The target was the 30S ribosomal protein S18 from Ignicoccus.

Target sequence: MLSHIILHYDTSIVALIGDEIVGYAFSAVEVKRGKRCIHLLNIAVDPKFQGIGIGKAMLERIVEIACEKGIDCIVLEVSVANQRAIKFYEANGFKKVDLLKNYYPWGEDAYLMIRNIVKCRA

Starting binder, 93 residues: RRRRRISLKGFFYRVVDEDGDIEILQLDFRPLLEVAKSASPEELREVKRLLRRLIKLIERSMREGNSEAVTSEEDIERQLAAVEEILKAISQI

The predicted pose of the binder on its target:
């Protein structure tokens, strides 16, 4: 019997090279202030395969999924201390739109970042 | 240029750009058990192998902090539990 958690990850993806999973992204459709967004919960690339564009490719696939669902934004939270991730998101069309104080259990702040999807291509 | 990948009856149904032989597949867990009930033994083995690899990658990401974004450790634990639940359900078929 499957839990309701499974139903929340219906926009999640994996990246493969050959038969090997080299990355993943978990995401879900959420409604925030009456607006449907894809909430990117995390994204990771196997360290052996970093630096060849897998993260960018996964984000672009999530954009395609958003377009298929009529959704025009992707939202995420990222630790203010995680400069590498922030730079990755900014290079991929995300912008900081809010500071979430004490967002993590250990008291660390997060940026709320959003990518607006301007054009959808078939 | 774009190549369609044969999906395991809806588990993986999206074609990706083959730049660098990277394939990106959507994980649609909702139809998983229905499709798995009619899957061949070979297809079931492949899905189980994929899920086990995904679990290992998530576990490594938790321990090594190697993700380009980690929203919270609690979210990753929930995601890992969800994949383990799916693997358990498929293994009972």
């Amino acid at each position: 019997m499957l839990s309701h958690i499974i139903l929340h990850y219906d926009t999640s993806i994996v990246a493969l090279i050959g038969d090997e999973i080299v990355g993943y992204a978990f995401s879900a459709v959420e409604v925030k202030r009456g607006k449907r967004c894809i909430h990117l919960l995390n994204i990771a690339v196997d360290p052996k395969f970093q630096g060849i564009g897998i993260g960018k490719a996964m984000l672009e696939r999530i954009v395609e999924i958003a377009c298929e669902k009529g959704i025009d934004c992707i939202v995420l939270e990222v630790s203010v201390a995680n400069q590498r991730a922030i730079k990755f998101y900014e290079a991929n069309g995300f912008k900081k739109v809010d500071l979430l104080k004490n967002y993590y259990p250990w008291g660390e702040d997060a940026y709320l970042m959003i990518r607006n999807i301007v054009k959808c291509r078939a | 240029r774009r190549r369609r990948r044969i999906s395991l009856k809806g588990f993986f149904y999206r074609v990706v750009d083959e730049d660098g032989d990277i394939e990106i597949l959507q994980l649609d867990f909702r139809p998983l058990l229905e499709v798995a009930k009619s899957a061949s033994p070979e297809e079931l083995r492949e899905v189980k192998r994929l899920l086990r690899r995904l679990i290992k990658l998530i576990e490594r990401s938790m321990r090594e902090g190697n993700s380009e974004a980690v929203t919270s450790e609690e979210d990753i634990e929930r995601q890992l539990a969800a994949v383990e639940e799916i693997l358990k359900a498929i293994s009972q078929i």

All structures and binding effects described here were predicted by computer, not measured.

## Round 1: E68N

The first replacement, E68N, fell in a binder loop, where Glu68 only grazed target residues including Ile43 and Phe88. The variant was predicted to be on par with the starting design, which remained the incumbent. Asn68 paired its backbone with the target's Ile43 and rested against Phe88, but the binder's Arg60 lost its salt bridge to target Asp46. Gain and loss may have cancelled.

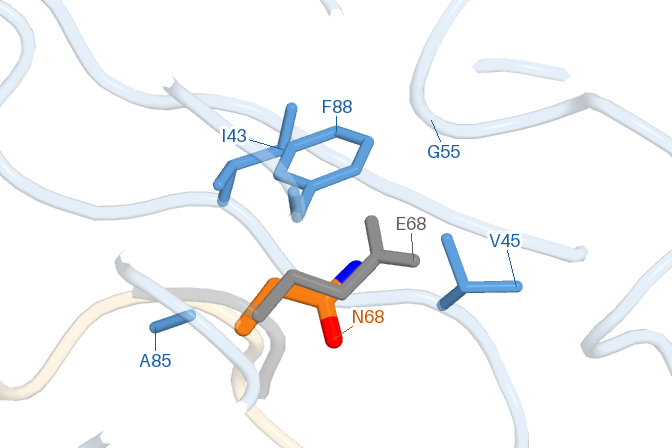
E68N near target Ile43, Val45 and Phe88, with the old side chain gray, the new one orange and target residues blue. The close-ups each come from a single predicted structure, whose polar contacts are dashed; a bond that most other predictions lack is treated as absent in the text.

## Round 2: R60K

R60K altered the arginine in the binder's second helix that formed a salt bridge with target Asp46. When it was modeled, the complex was essentially unaffected, and Arg60 stayed. Lysine made the same bridge, suggesting that either positive side chain could serve.

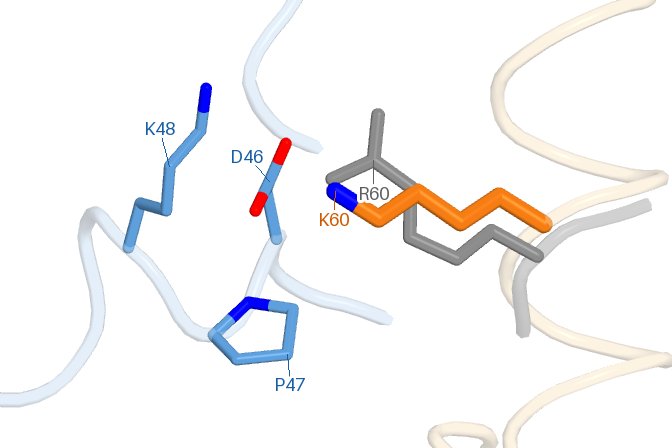
R60K beside target Asp46, Pro47 and Lys48.

## Round 3: N66F

N66F replaced a binder loop asparagine that barely reached the target's Ala44, Val45, Pro47 and Gln50. The change probably left the binder holding the target more tightly, by prediction, and the variant became the incumbent. Phe66 lay against the target stretch from Ala44 to Pro47. A broad, nonpolar ring can cover such a surface far better than a small amide, which likely explained the gain.

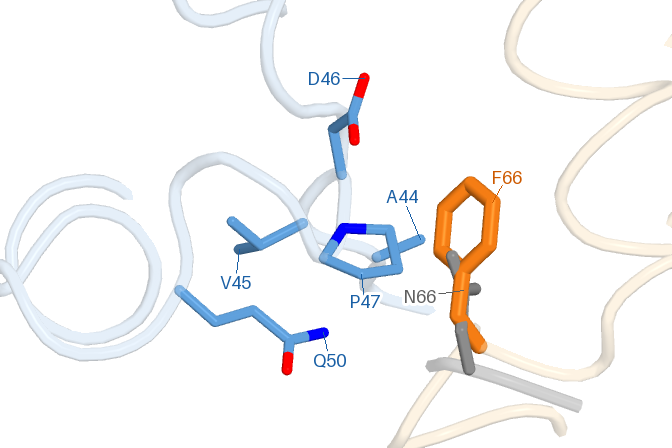
N66F with target Ala44, Val45, Asp46, Pro47 and Gln50.

## Round 4: D28R/E68R

D28R/E68R reversed two binder charges. In the incumbent, Asp28 sat close to the like-charged target Asp10, while Glu68 now paired its backbone with target Ile43 and formed a salt bridge with Arg84. Upon replacement, the complex was predicted to form about as readily, and neither change was kept. Arg28 hardly touched target Asp10. Arg68 retained the backbone pairing and traded the salt bridge for contacts with target Phe88 and Tyr89. Relief of one repulsion may have been offset by loss of an attraction.

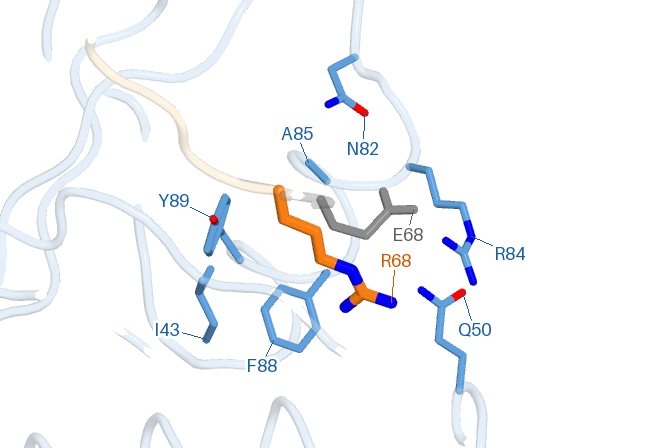
E68R among target Ile43, Arg84, Phe88 and Tyr89.

## Round 5: F12L/A69S

F12L/A69S changed two binder loop residues: Phe12 had no steady contact with the target, and Ala69 brushed its Leu41, Asn42 and Tyr89. The variant's predicted binding paralleled the incumbent's, so it was set aside. Leu12 also made no steady contact and Ser69 remained peripheral, presumably leaving the interface much as it was.

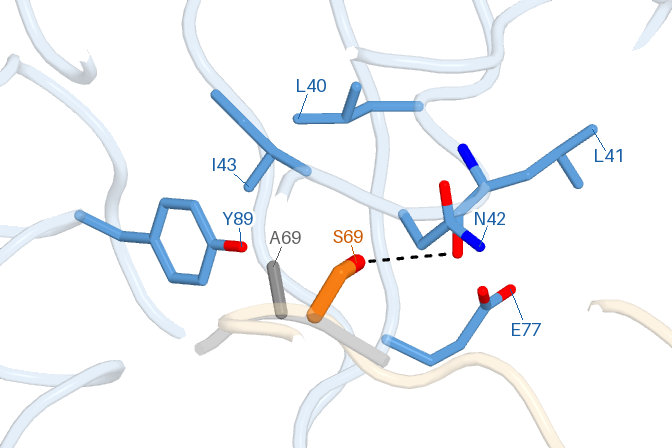
A69S near target Leu41, Asn42 and Tyr89.

## Round 6: V70D

V70D put a charge in place of a binder loop valine that leaned on target Asn42. The prediction placed it level with the incumbent, and valine stayed. Asp70 instead hydrogen-bonded to the target's Ser79 backbone and Asn82, and touched Tyr104. Burying a carboxylate costs it its bound water, and these bonds may only have repaid that cost.

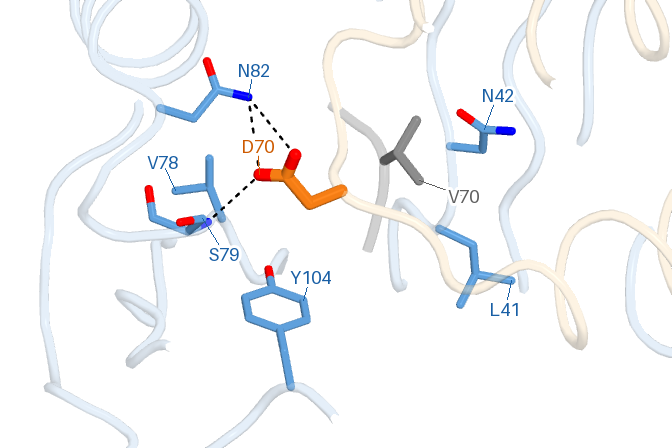
V70D with target Asn42, Ser79, Asn82 and Tyr104.

## Round 7: Q26M

Q26M lay in the binder's strand, where Gln26 hydrogen-bonded to the target's Asp10 backbone and Arg61 and packed against Ile65. Modeling left the stability of the complex about the same, and glutamine was retained. Met26 gave up the hydrogen bonds but still reached target Ile65, so a long side chain seemed to suffice without a polar tip.

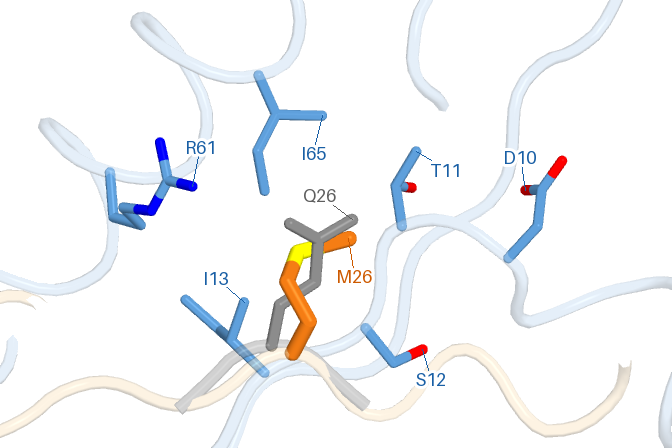
Q26M near target Asp10, Arg61 and Ile65.

## Round 8: A69S

A69S returned alone, adding a hydroxyl to the binder alanine that skimmed target Leu41, Asn42 and Tyr89. The binder was expected to hold the target just as tightly, and the incumbent stood. This time Ser69 paired its backbone with target Ile43 and hydrogen-bonded to Tyr89. Those contacts had been absent in round 5 and brought no advantage here, so they were probably marginal.

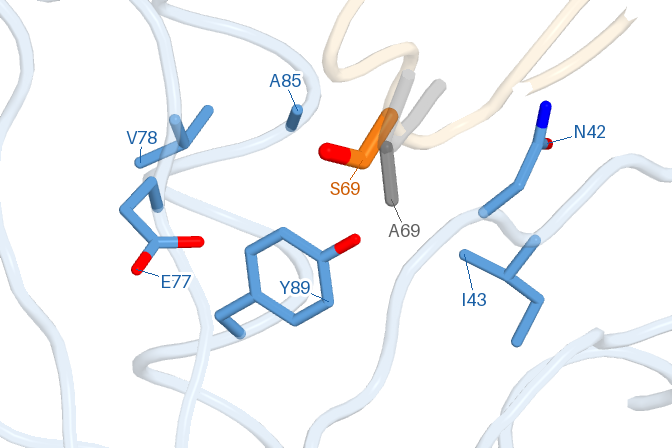
A69S beside target Asn42, Ile43 and Tyr89.

## Round 9: R49H

R49H replaced an arginine in the binder's second helix that formed a salt bridge with target Asp19. With histidine there, the modeled complex formed about as readily, and the change was not adopted. His49 made no steady target contact. The bridge was apparently dispensable, as ion pairs exposed to water often are.

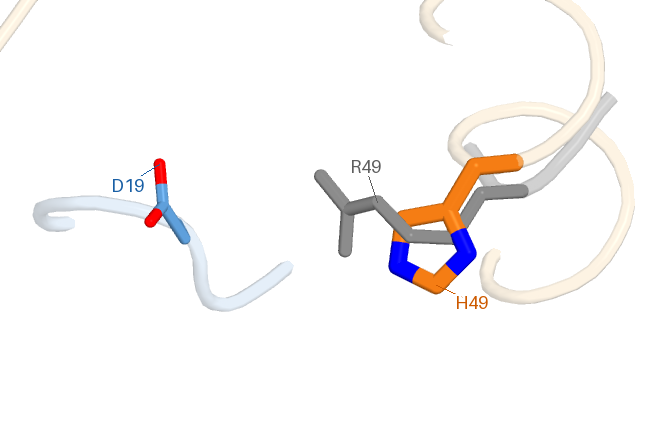
R49H opposite target Asp19.

## Round 10: L54P/F66E

L54P/F66E changed two nonpolar binder residues: Leu54, in the second helix, lay against target Val14 and Tyr24, and Phe66 covered target Ala44 through Pro47. The variant's predicted binding fell far short of the incumbent's, and it was dropped. No reliable bound arrangement emerged, so there were no new contacts to read. Proline could have disrupted the helix, while glutamate removed the ring and put a negative charge near target Asp46. Either or both could have been responsible.

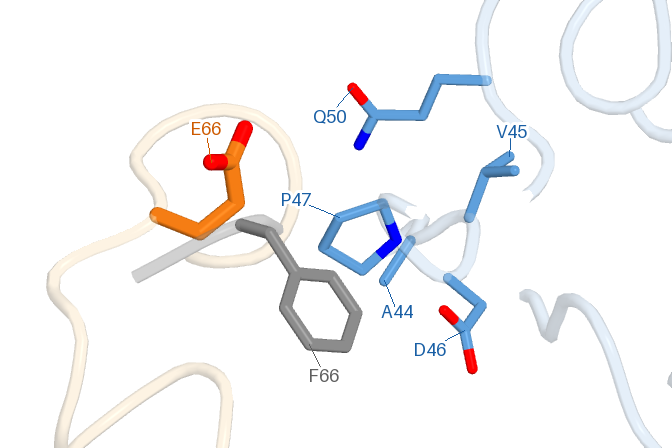
F66E with target Ala44, Val45, Asp46 and Pro47.

## Round 11: D21E/L27K

D21E/L27K involved the binder's Asp21, a loop residue just touching target Leu16, Ile17 and Gly18, and its Leu27, which paired its backbone with target Ser12 and packed on Ser12, Ile13 and Val14. The variant was predicted to bind more loosely than the incumbent and was discarded. Glu21 had no steady contact, and Lys27 kept the backbone pairing but lost the packing. A charge replacing leucine beside a nonpolar surface was the likelier cause, though neither replacement was tested alone.

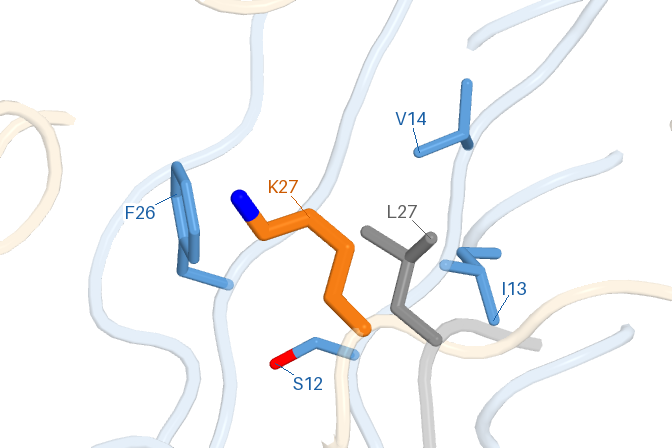
L27K against target Ser12, Ile13 and Val14.

## Round 12: R14E

R14E reversed the charge of a binder loop residue with no steady target contact. In the model, the complex was neither stabilized nor destabilized to any clear degree, and arginine stayed. Glu14 likewise found no partner, which probably explained the indifference.

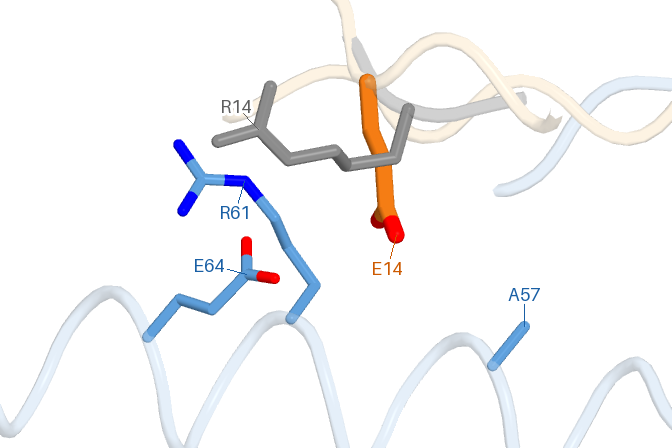
R14E with target Ala57, Arg61 and Glu64.

## Round 13: Q79H

Q79H lay in the binder's third helix, where Gln79 rested on target Tyr9 and Phe26 and hydrogen-bonded to Asn42. Binding was probably just as tight, according to the prediction, and the incumbent was unchanged. His79 kept the aromatic neighbors, reached target Leu41 and moved its hydrogen bond to Tyr9. Both side chains offer a flat face with a polar edge, which may have made them interchangeable.

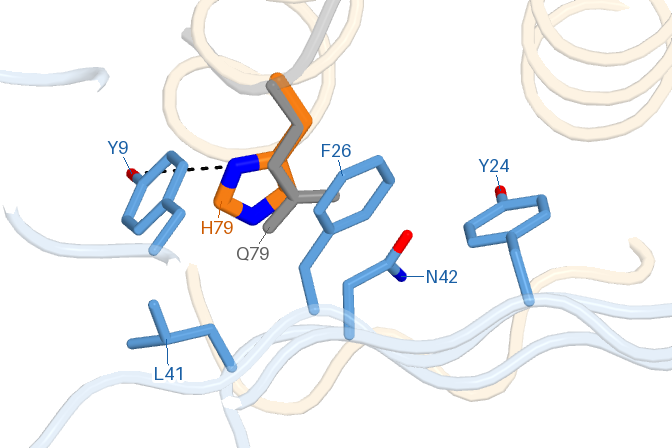
Q79H among target Tyr9, Phe26, Leu41 and Asn42.

## Round 14: D21M/L54Q

D21M/L54Q revisited the binder's Asp21, at the fringe of target Leu16 through Gly18, and its Leu54, which sat against target Val14 and Tyr24. Upon these replacements, the complex was predicted to form more readily, and both passed into the new incumbent.

Met21 remained peripheral. Gln54 no longer packed on target Tyr24, but still touched Val14 and added a hydrogen bond to Ser12. Nearby, binder Asp28 bonded to the target's Ser12 backbone and no longer crowded Asp10, while binder Phe29 settled against target Tyr9 and Ser12. Glutamine may have organized this polar edge, but removing the negative charge at binder position 21 could also have helped, and the two effects were not separated.

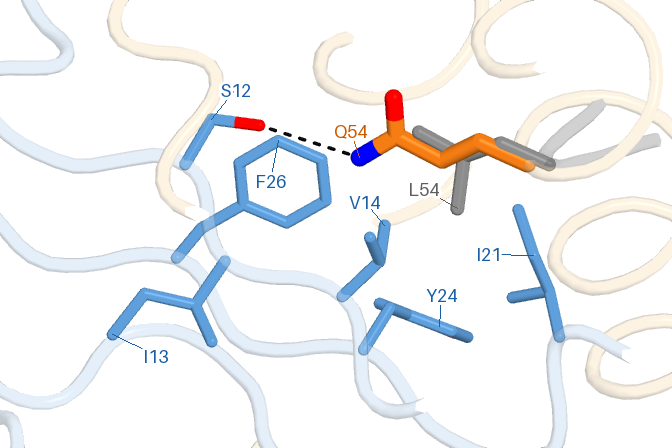
L54Q near target Ser12, Val14 and Tyr24.

## Round 15: E68N/E85A

E68N/E85A removed two binder glutamates. Glu68 made backbone bonds to target Ile43 and Tyr89 and a salt bridge with Arg84. Glu85, in the third helix, hydrogen-bonded to the backbone and side chain of target Ser3 and packed on Ser3 and Ile6. In predicted binding the variant underperformed the incumbent by a wide margin, and it was rejected.

Asn68 and Ala85 made only glancing contacts, and binder Asp28 lost its bond to target Ser12. The neutral result for E68N in round 1 cast suspicion on E85A, but Glu68 had been much less engaged then, so both losses may have mattered.

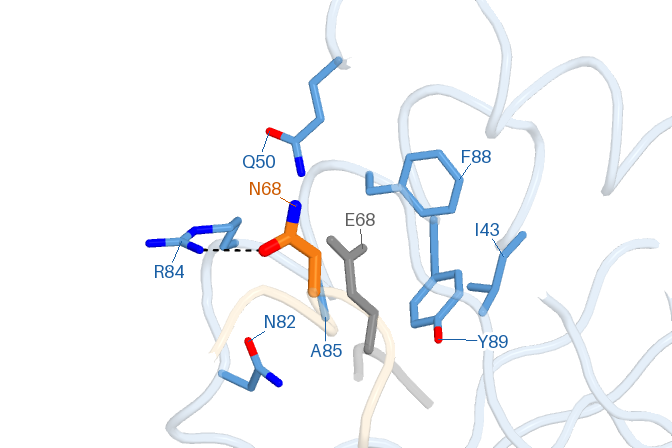
E68N with target Ile43, Arg84, Phe88 and Tyr89.

## Round 16: M21G/Q26A

M21G/Q26A shortened the binder's Met21, which grazed target Leu16 through Gly18, and its Gln26, which hydrogen-bonded to target Arg61 and packed against Ile65. The variant was predicted to bind far more loosely than the incumbent and was not kept.

Gly21 stayed peripheral, Ala26 barely reached the target's Arg61 and Ile65, and binder Ile24 lost contact with target Met58. Since methionine had been tolerated at binder position 26, lost bulk was a more plausible cause than the lost hydrogen bond. Glycine may also have loosened the loop leading into the strand.

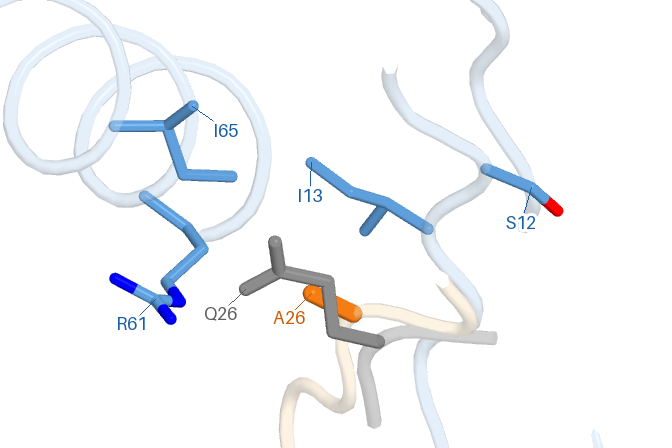
Q26A near target Ser12, Ile13, Arg61 and Ile65.

## What the target wants

The best design was the round 14 variant, carrying D21M/L54Q/N66F. Its predicted binding was far better than that of the starting design, and its interface was modeled with confidence.

Final sequence: RRRRRISLKGFFYRVVDEDGMIEILQLDFRPLLEVAKSASPEELREVKRLLRRQIKLIERSMREGFSEAVTSEEDIERQLAAVEEILKAISQI

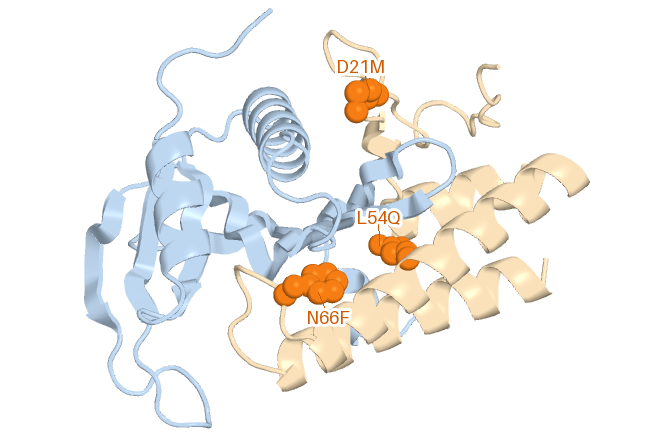
The final complex, with the target pale blue, the binder pale orange and the side chains that differ from the start as orange spheres.

The predictions favored a binder whose Glu23, Leu25 and Leu27 paired their backbones with target Leu16, Val14 and Ser12, backed by nonpolar packing. Binder Ile24 lay against the target helix bearing Ala57, Met58 and Arg61. Binder Leu57, Ile58 and Val83 covered the target's Tyr24 and Phe26, and Phe29 and Ile86 covered its Ile6. Most of these positions were never varied, so their importance was inferred from contacts alone.

The clearest preference was for an aromatic ring at binder position 66, over target Ala44 through Pro47, the only gain traced to a single replacement. With less certainty, because they came from paired changes, the predictions favored leucine at binder position 27, a long side chain at 26 reaching target Ile65, glutamine at 54 together with methionine at 21, and glutamate at 85 facing target Ser3. Binder position 60 accepted arginine or lysine opposite target Asp46, and 79 accepted glutamine or histidine.

Charge changes at binder positions 14, 49 and 70 made little predicted difference, and extra hydrogen bonds alone did not assure a gain. The predictions argued against the pairs that put proline in the binder's second helix and glutamate at 66, lysine at 27 and glutamate at 21, or shorter side chains at 21 and 26 or at 68 and 85.